User: The target is the PEP-utilising enzyme mobile domain-containing protein from Mycobacteriales.

Target sequence: MTETWTPAGTGAFVSGTEPVEGTVVEIKTTEDVLPLFDDCPSDLIVLLHTSGGTILSPLFSDIKGVISTVGGKGSHVAILSREFGIPCVMGAELSDEALNGRHVRIETDGSVRVAG

Starting antibody Fv (H: heavy chain, L: light chain, each numbered sequentially): VH: QVQLVQSGAEVKKPGSSVKVSCKASGGTLSNYWISWVRQAPGQGLEWMGGIIAIIGFANYAQKFQGRVTITADESTSTAYMELSSLRSEDTAVYYCARGPIEDDFDLAGMDVWGQGTLVTVSS VL: AIRMTQSPSSVSASVGDRVTITCRASQGVYKFLAWYQQKPGRAPKLLISTASNLESGVPSRFSGGGSGRGFTLTISSLQLEDFATYYCQQYLEFPFTFGQGTKVEIK

Backbone model:
Amino acid sequence: MTETWTPAGTGAFVSGTEPVEGTVVEIKTTEDVLPLFDDCPSDLIVLLHTSGGTILSPLFSDIKGVISTVGGKGSHVAILSREFGIPCVMGAELSDEALNGRHVRIETDGSVRVAG
Amino acid sequence: QVQLVQSGAEVKKPGSSVKVSCKASGGTLSNYWISWVRQAPGQGLEWMGGIIAIIGFANYAQKFQGRVTITADESTSTAYMELSSLRSEDTAVYYCARGPIEDDFDLAGMDVWGQGTLVTVSS
Amino acid sequence: AIRMTQSPSSVSASVGDRVTITCRASQGVYKFLAWYQQKPGRAPKLLISTASNLESGVPSRFSGGGSGRGFTLTISSLQLEDFATYYCQQYLEFPFTFGQGTKVEIK
């Protein structure tokens, strides 16, 4: 079966060379980070509403992609993403659709699509 | 005026463990990360690891992975560092230090330091 | 881990001298760089964060500069209380790492 992709948003593609797919975990507070150290999805895409990244730095070898609704290519999380070669979209303007737990695709033009 | 007060000096034999405490006085560990930094005689500073106390997350330098355990008890505002399988090279002053956690999930520099705890490992 | 290298290892100077200490990172750390002062028998004291941000209570003769991989700490007019060892530290990513230190001694 061919999967259907719906536009979910767009931002600045500041890291990576290829598209990536994965399961979104939305991080709103520092407490949302802790479960990822115990049980990290194999296809993790992190959705942030901040531009800092120190707390996430131990996870970067396991993260497949990063989406942040703020910041740009000079932001801490973008810097870490480039160090680890991870697709990263910054300043994303997302649709009203809730993305937490959803399967998404980050395109190299900075578009984000969600699976139906 | 927060102060970090560490437990007293210890003399240990090779192969044993040491547990150093670090109590926040006049403040709390909440909203701070706590680092442990050691300094061997005549040597520089070496970061061992740290903990984000509010969520209980600890991260360790690779050199100490498997030998160091860092914990925090928010009810007593106390952090702990335990180093096992001690060797003579572990003789050092052990410092705890804290830094604020910034609103954007970044960690800041270590702005308050404990007085240090001398651990001597001798056979 | 990101290696931090300081130079010089030591410097002999007189009161009133301008002293510059260099810190170089093995990879870019942008502005996530702190400077500490340590006197013998004492805990380190934070002087500068974010490469150039002077901590409260630190004399204005101290200044920090640089970004990316190369950083400096400058003392514009050395005072007696400034004879100490100085460390840089990156805090971009775990594990955090220190430079090996620069000892500022009386000539």
């Amino acid at each position: 079966m061919t999967e259907t992709w719906t536009p979910a948003g767009t931002g600045a593609f500041v890291s990576g060379t290829e598209p990536v797919e994965g399961t979104v975990v939305e991080i709103k507070t520092t407490e949302d980070v802790l479960p990822l150290f115990d049980d990290c999805p194999s296809d993790l895409i992190v959705l942030l509403h901040t531009s800092g990244g120190t707390i996430l730095s131990p996870l970067f070898s396991d993260i497949k992609g990063v989406i942040s609704t703020v910041g740009g290519k000079g932001s801490h999380v973008a810097i870490l993403s480039r160090e680890f070669g991870i697709p990263c979209v910054m300043g994303a303007e997302l649709s009203d659709e809730a993305l937490n737990g959803r399967h998404v695709r980050i395109e190299t033009d900075g578009s984000v699509r969600v699976a139906g | 005026q927060v102060q970090l007060v560490q437990s007293g000096a210890e003399v240990k034999k090779p192969g044993s463990s040491v547990k150093v405490s670090c109590k926040a006085s006049g403040g709390t560990l909440s909203n701070y990360w706590i680092s442990w930094v050691r300094q061997a005689p005549g040597q520089g500073l070496e970061w061992m690891g740290g903990i984000i106390a509010i969520i209980g997350f600890a991260n360790y330098a690779q050199k100490f992975q498997g030998r160091v355990t860092i914990t925090a008890d928010e009810s007593t505002s106390t952090a702990y560092m335990e180093l096992s399988s001690l060797r003579s090279e572990d003789t050092a002053v052990y410092y705890c230090a804290r830094g604020p956690i910034e609103d954007d999930f970044d960690l800041a520099g270590m702005d308050v330091w404990g007085q240090g705890t001398l651990v001597t490992v001798s056979s | 881990a990101i290696r931090m290298t300081q130079s010089p290892s030591s410097v002999s100077a007189s009161v009133g001298d301008r002293v510059t200490i260099t810190c170089r990172a093995s990879q870019g750390v942008y502005k996530f760089l702190a400077w500490y002062q340590q006197k013998p028998g004492r805990a380190p004291k934070l002087l500068i964060s974010t490469a150039s941000n002077l901590e409260s209570g630190v004399p204005s003769r101290f200044s920090g500069g640089g970004s990316g991989r190369g950083f400096t700490l400058t003392i514009s007019s050395l005072q007696l209380e400034d004879f100490a060892t100085y460390y840089c530290q990156q805090y971009l990513e775990f594990p955090f790492t220190f430079g090996q230190g620069t000892k500022v001694e009386i000539k």

Every structure here is a computed model, and each verdict on binding is a calculation from how a structure predictor rated the interface, not a measurement. The starting antibody is the first lead. Take the mutation L:F94→L. Is this variant a worse binder than the current lead?

Reply: L:F94 sits in CDR-L3, where its ring rests against the target's T54. No, the variant is predicted to bind better, so it becomes the lead. L:L94 now lies against P58, and its backbone hydrogen-bonds to S57. Nearby, H:F57 gives up P58 but picks up L34 and I55. A likely reason is size: the smaller leucine may let the loop sit closer to this patch.

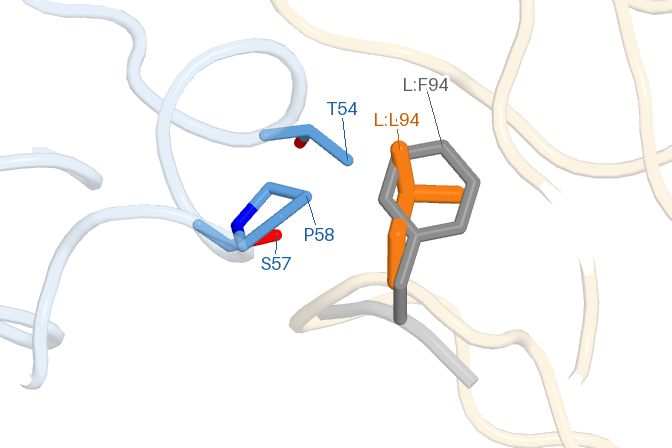
Close-up of L:F94→L beside target residues T54, S57 and P58, with the old side chain in gray, the new one in orange and the target in blue. In every panel, a dashed line is a polar contact in that particular model; the text goes by what most predictions agree on, which may be fewer bonds.

User: Next door in CDR-L3 is the mutation L:E93→M. For binding to the target, is that variant an upgrade or a downgrade?

Reply: L:E93 has only light contact with the target's T54, S57, L80 and F84, and in the starting model it also lies near E83, which carries the same negative charge. The variant is a predicted upgrade and is carried forward. L:M93 makes firmer contact with S57 and F84. The inference is that a flexible, nonpolar side chain suits this greasy spot better than a charged one.

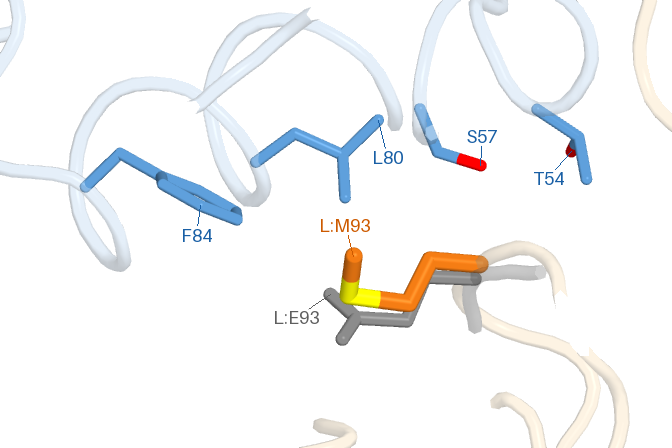
Close-up of L:E93→M with target residues T54, S57, L80 and F84.

User: Staying in CDR-L3, consider L:L92→F. Is this variant a stronger or weaker binder than the current lead?

Reply: L:L92 touches the target's H76 and L80 with its side chain, while its backbone hydrogen-bonds to H76. The variant is predicted to be stronger, and it becomes the new lead. L:F92 keeps the backbone bond and spreads its contacts over H76, I79, L80 and E83. The larger aromatic ring probably helps by covering more of this mostly nonpolar surface.

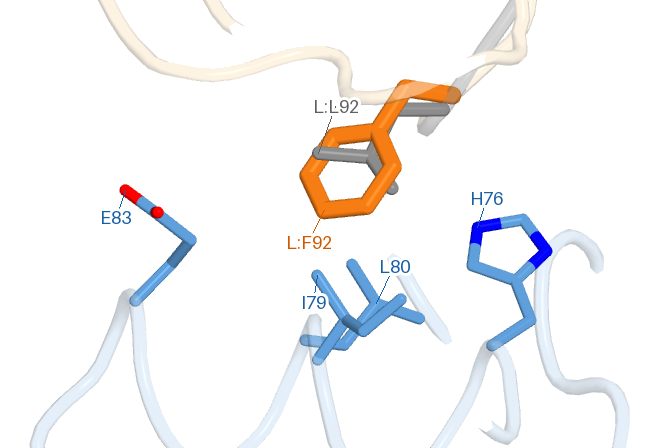
Close-up of L:L92→F with target residues H76, I79, L80 and E83.

User: On the heavy chain, what about H:I101→V in CDR-H3? Would this variant bind the target less well than the current lead?

Reply: In the current lead, H:I101 has no steady contact with the target. No, the variant is expected to bind about as well, so the lead stays as it is. H:V101 only grazes the target's T30 and I55. Trimming one nonpolar side chain to a slightly smaller one probably matters little where so little contact was at stake.

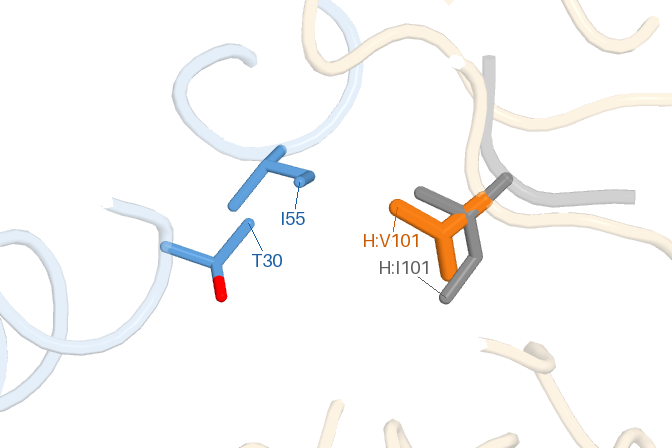
Close-up of H:I101→V with target residues T30 and I55.

User: What is the expected binding outcome of H:I52→L, in CDR-H2, relative to the current lead?

Reply: H:I52 lies against the target's I55. The variant is likely comparable to the current lead, by prediction, and is not carried forward. H:L52 leans on T30 instead, and H:F105 loses its contact with K28. Isoleucine and leucine are about equal in size and greasiness, which fits the small effect.

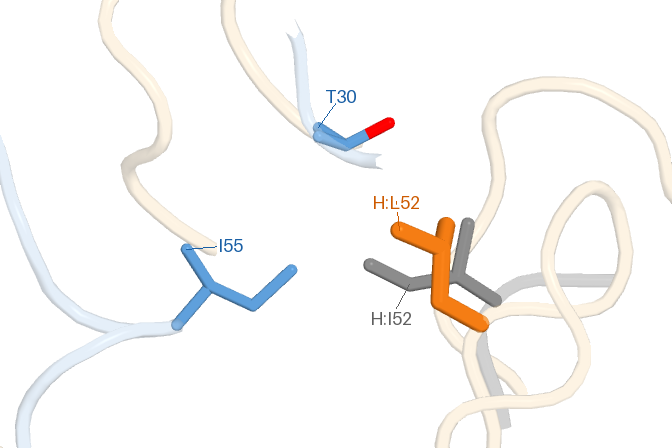
Close-up of H:I52→L with target residues T30 and I55.

User: Return to the methionine in CDR-L3 and make it L:M93→V. How does that change affinity for the target?

Reply: L:M93 reaches the target's S57 and F84. The mutation probably lowers affinity, and the predicted drop is large, so methionine stays. L:V93 still meets S57 but no longer reaches F84. Elsewhere, H:F57 loses L34, and a backbone hydrogen bond from H:L107 to T54 disappears. The likely problem is length: valine is nonpolar too, but too short to cover the same ground.

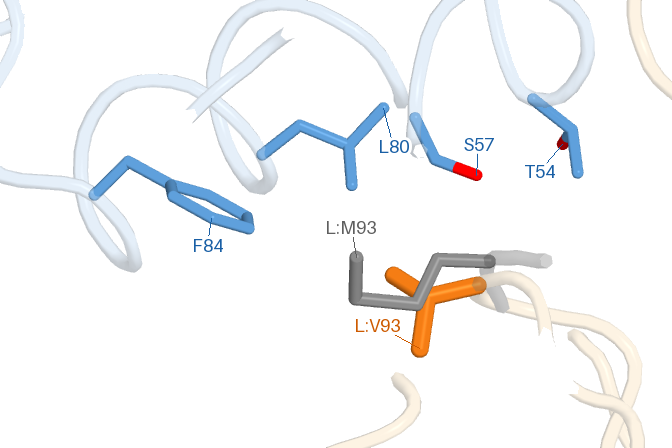
Close-up of L:M93→V with target residues T54, S57, L80 and F84.

User: Now H:I55→Y, in CDR-H2. Is this variant a worse binder than the current lead?

Reply: H:I55 rests on the target's T30 and E31. Yes, the variant is predicted to bind worse, and the lead is unchanged. Yet H:Y55 meets the same two residues. The one listed loss is at a distance, the backbone hydrogen bond from H:L107 to T54. The contacts at position 55 therefore don't explain the drop; the tyrosine's extra bulk is only a possible cause.

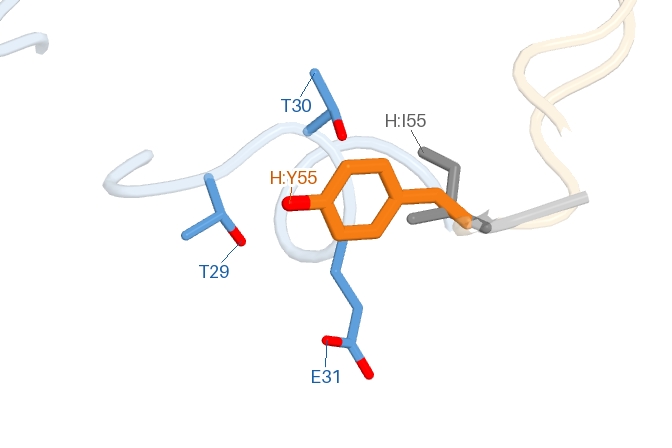
Close-up of H:I55→Y with target residues T29, T30 and E31.

User: In CDR-L1, consider L:Y30→I. For binding to the target, is this variant an upgrade or a downgrade?

Reply: L:Y30 lies along the target's I79 and E83 and also hydrogen-bonds to E83. The variant is a predicted downgrade, so tyrosine remains in the lead. L:I30 holds on to I79 alone. L:F92 loses its contact with E83 as well, and H:L107 its backbone bond to T54. A fair inference is that the shorter isoleucine covers too little of this helix surface.

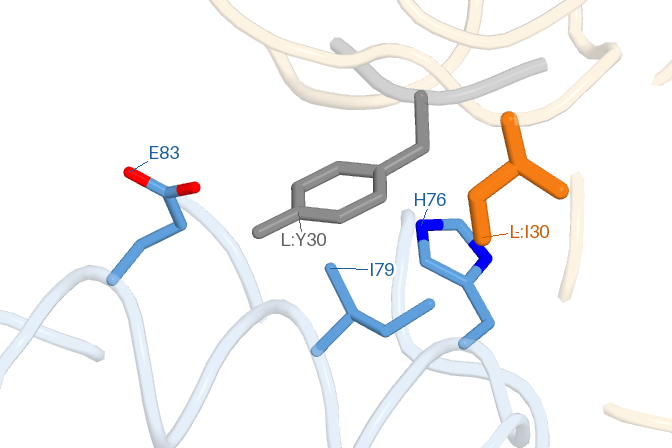
Close-up of L:Y30→I with target residues H76, I79 and E83.

User: Here is a combination: H:W33→F + L:Y30→M + L:Y91→N + L:F96→L. Is this variant a stronger or weaker binder than the current lead?

Reply: H:W33, in CDR-H1, has no steady contact with the target. L:Y30 has the I79 and E83 contacts just described. In CDR-L3, L:Y91 lightly touches T54 and H76, and L:F96 sits against T54.

The variant is predicted to be stronger, and all four mutations are carried forward. L:M30 lies on H76 and I79, without the E83 hydrogen bond. L:N91 now bonds to T54 through its backbone, while H:F33 and L:L96 make only faint contact with I55 and T54. In CDR-H3, H:D104 gains contact with T50 and its backbone bond moves from G52 to G53, while H:F105 adds L56. H:F57 loses L34 and I55. The four changes came together, so none can be credited alone.

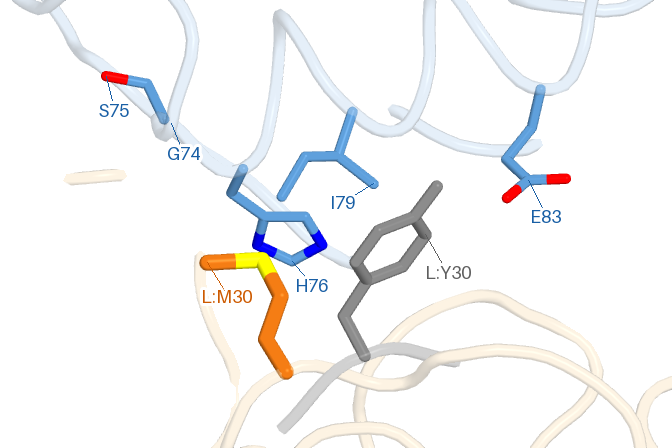
Close-up of L:Y30→M with target residues G74, S75, H76, I79 and E83.

User: Another combination: H:F33→Y + H:D103→E + H:D104→G + L:N91→D. Would this variant bind the target less well than the current lead?

Reply: H:F33 grazes the target's I55, and H:D103, in CDR-H3, grazes T50. Its neighbour H:D104 rests on T50 and shares a backbone bond with G53, while L:N91 makes its backbone bond to T54.

Yes, it is predicted to bind less well, and none of the four is kept. H:Y33 actually makes firmer contact with I55, H:E103 still only brushes T50, and L:D91 keeps its backbone bond. H:G104 keeps the bond to G53 but loses T50, as expected of a residue with no side chain. H:L107 also loses its backbone bond to T54. The T50 loss may contribute, but the combination doesn't isolate it.

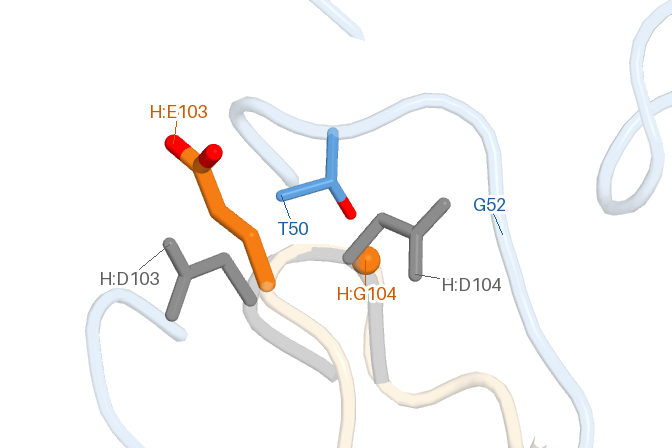
Close-up of H:D104→G and H:D103→E with target residues T50 and G52.

User: Go back to H:I101 in CDR-H3, this time as H:I101→W. What is the expected binding outcome relative to the current lead?

Reply: In this lead, H:I101 does contact the target's I55. The outcome is likely impaired, by prediction, so isoleucine stays. H:W101 touches both T30 and I55, but the rest of the loop rearranges. H:D104 trades T50 for a backbone bond to G52, H:D106 gains contacts with G53 and H76, H:F105 loses T29, and H:L107 loses its backbone bond to T54. Tryptophan's bulk probably disturbs the loop more than its own added contact repays.

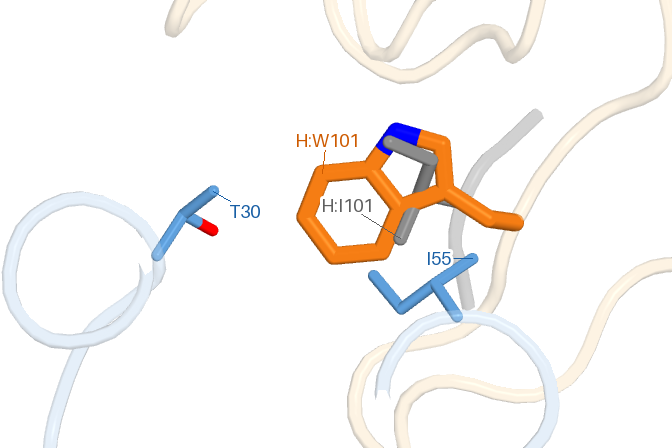
Close-up of H:I101→W with target residues T30 and I55.

User: Now four at once, two in CDR-H3 and two in CDR-L3: H:D104→F + H:F105→Y + L:F92→L + L:L94→F. How does this change affinity for the target?

Reply: These positions hold much of the interface. H:D104 has T50 and G53. H:F105 lies among I27, T29, T50, I55 and L56, with backbone bonds to T54 and I55. L:F92 covers H76, I79 and L80 and bonds to H76 through its backbone, and L:L94 has P58 plus a backbone bond to S57.

The combination probably lowers affinity, with a large predicted loss, and the lead stands. The model no longer places these residues reliably against the target, so there are no new contacts to interpret. Nor can the damage be pinned on any one of the four.

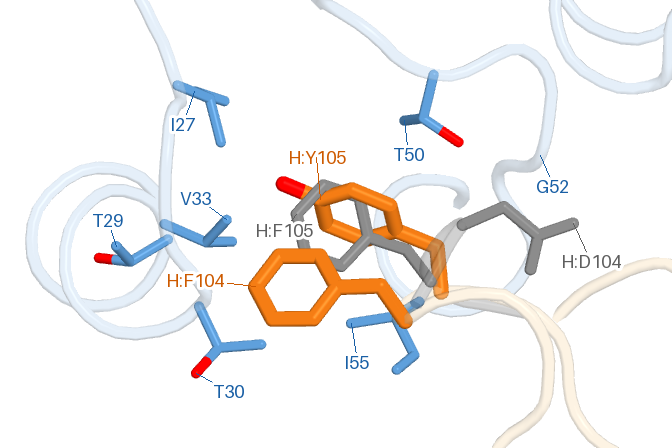
Close-up of H:F105→Y and H:D104→F with target residues I27, T29, T30, V33, T50, G52 and I55.

User: Take a single mutation in the same heavy-chain loop, H:L107→S. Is this variant a worse binder than the current lead?

Reply: H:L107 nestles against the target's T54 and I55, and its backbone hydrogen-bonds to T54. Yes, it is predicted to bind much worse, so leucine is retained. H:S107 has only a glancing contact with T54, and the backbone bond is gone. New contacts from H:F33 to I55, H:D104 to G52 and H:F105 to T30 don't make up for it. Serine is small and polar, so it probably can't replace leucine's nonpolar contact.

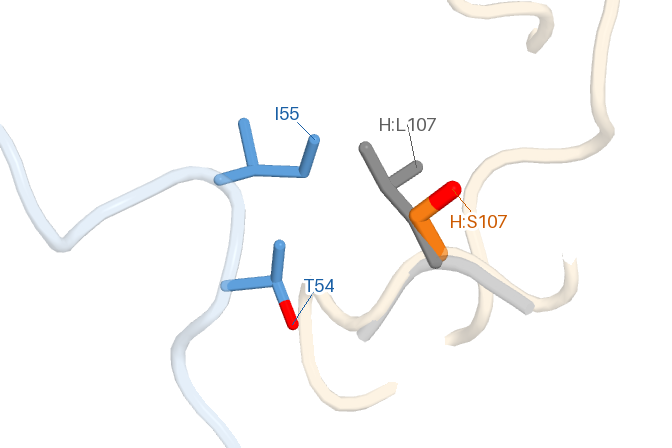
Close-up of H:L107→S with target residues T54 and I55.

User: Back in CDR-L3, try L:L94→W. For binding to the target, is this variant an upgrade or a downgrade?

Reply: L:L94 has its side chain on the target's P58 and its backbone bonded to S57. The variant is a predicted downgrade and is set aside. L:W94 keeps both contacts, and L:F92 even gains a backbone bond to T54, though H:L107 loses its own. The contacts don't clearly account for the drop. Bulk is a reasonable suspect, since leucine was also predicted to be better than phenylalanine here.

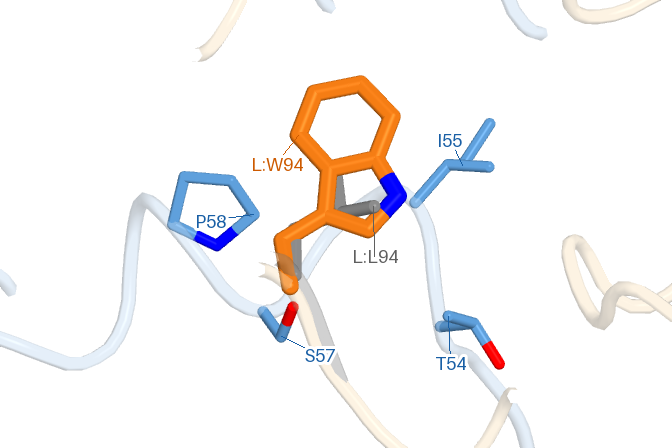
Close-up of L:L94→W with target residues T54, I55, S57 and P58.

User: In CDR-L1, what about L:F32→E? Is this variant a stronger or weaker binder than the current lead?

Reply: L:F32 rests on the target's H76. The variant is neither; it is predicted to be about on par, and the lead doesn't change. L:E32 still lies against H76, while H:F105 loses T50 and H:L107 loses its backbone bond to T54. Swapping an aromatic ring for a charged chain with so little effect suggests that this position isn't demanding.

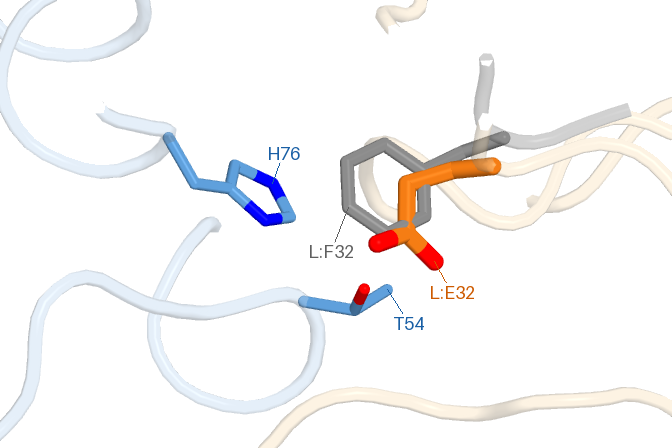
Close-up of L:F32→E with target residues T54 and H76.

User: In CDR-H2, consider H:F57→Y. Would this variant bind the target less well than the current lead?

Reply: H:F57 stacks its side chain against the target's F37. No, it is expected to bind about as well, so phenylalanine stays. H:Y57 keeps F37 and adds P58. Tyrosine keeps the aromatic ring, which probably explains why so little changes.

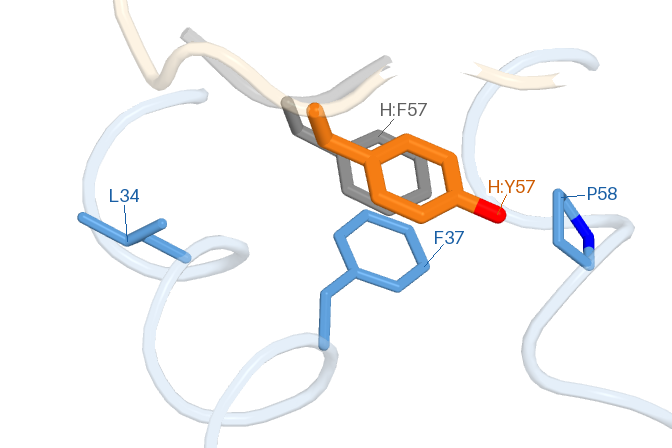
Close-up of H:F57→Y with target residues L34, F37 and P58.

User: And L:F32→T, at the CDR-L1 position already tried as glutamate? What is the expected binding outcome relative to the current lead?

Reply: L:F32 still has its contact with the target's H76. The outcome is likely comparable to the current lead, and the mutation isn't adopted. L:T32 merely brushes H76, and H:F105 loses T50. Little seems to depend on the phenylalanine ring here.

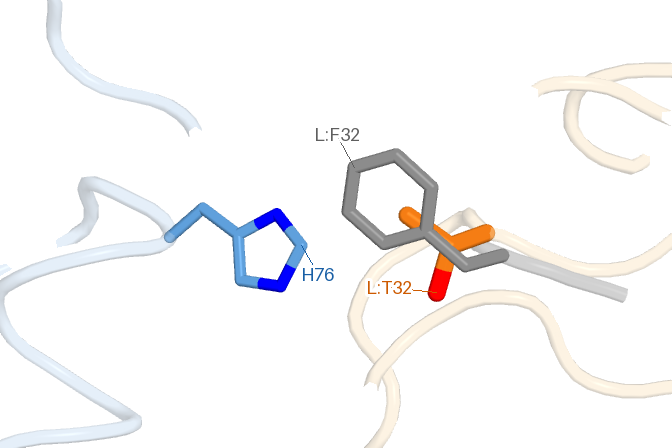
Close-up of L:F32→T with target residue H76.

User: Which design is the overall best, then?

Reply: It is the lead that has stood since the combination with L:Y30→M. It carries H:W33→F + L:Y30→M + L:Y91→N + L:F92 and L:M93 and L:L94 in place of the original leucine, glutamate and phenylalanine + L:F96→L. It is predicted to bind far better than the starting antibody.

Final sequence: VH: QVQLVQSGAEVKKPGSSVKVSCKASGGTLSNYFISWVRQAPGQGLEWMGGIIAIIGFANYAQKFQGRVTITADESTSTAYMELSSLRSEDTAVYYCARGPIEDDFDLAGMDVWGQGTLVTVSS VL: AIRMTQSPSSVSASVGDRVTITCRASQGVMKFLAWYQQKPGRAPKLLISTASNLESGVPSRFSGGGSGRGFTLTISSLQLEDFATYYCQQNFMLPLTFGQGTKVEIK

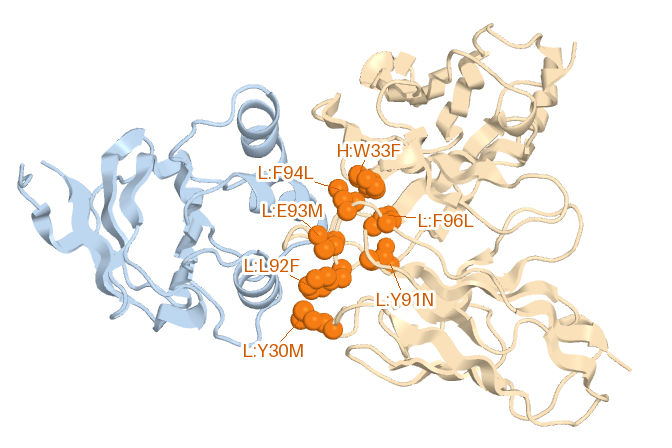
The whole final complex, with the target in pale blue, the binder in pale orange and the side chains that differ from the start as orange spheres.

User: What does this target want from a binder?

Reply: The predictions favor a nonpolar surface that fits closely, with backbone hydrogen bonds along the target's T50–S57 stretch and at H76.

In CDR-L3, they favor a broad aromatic at L:92 over H76, I79 and L80, a long, flexible nonpolar chain at L:93, and a mid-sized leucine at L:94 by P58. At L:93, avoid glutamate, which sits near E83, and short valine; at L:94, avoid phenylalanine and tryptophan.

In CDR-H3, H:107 needs leucine's nonpolar bulk against T54 and I55, and serine is costly. H:101 accepts isoleucine or valine, but not tryptophan. H:D104 and H:F105 make many contacts, but they were changed only in combinations, so keeping them is prudent rather than proven.

In CDR-H2, H:55 favors isoleucine over tyrosine, H:52 takes isoleucine or leucine, and H:57 takes either phenylalanine or tyrosine against F37.

In CDR-L1, L:32 is tolerant. At L:30, isoleucine looks worse than tyrosine, while methionine did well only alongside three other changes. The same doubt covers H:F33, L:N91 and L:L96: they belong to a favorable combination, and their separate contributions are unknown.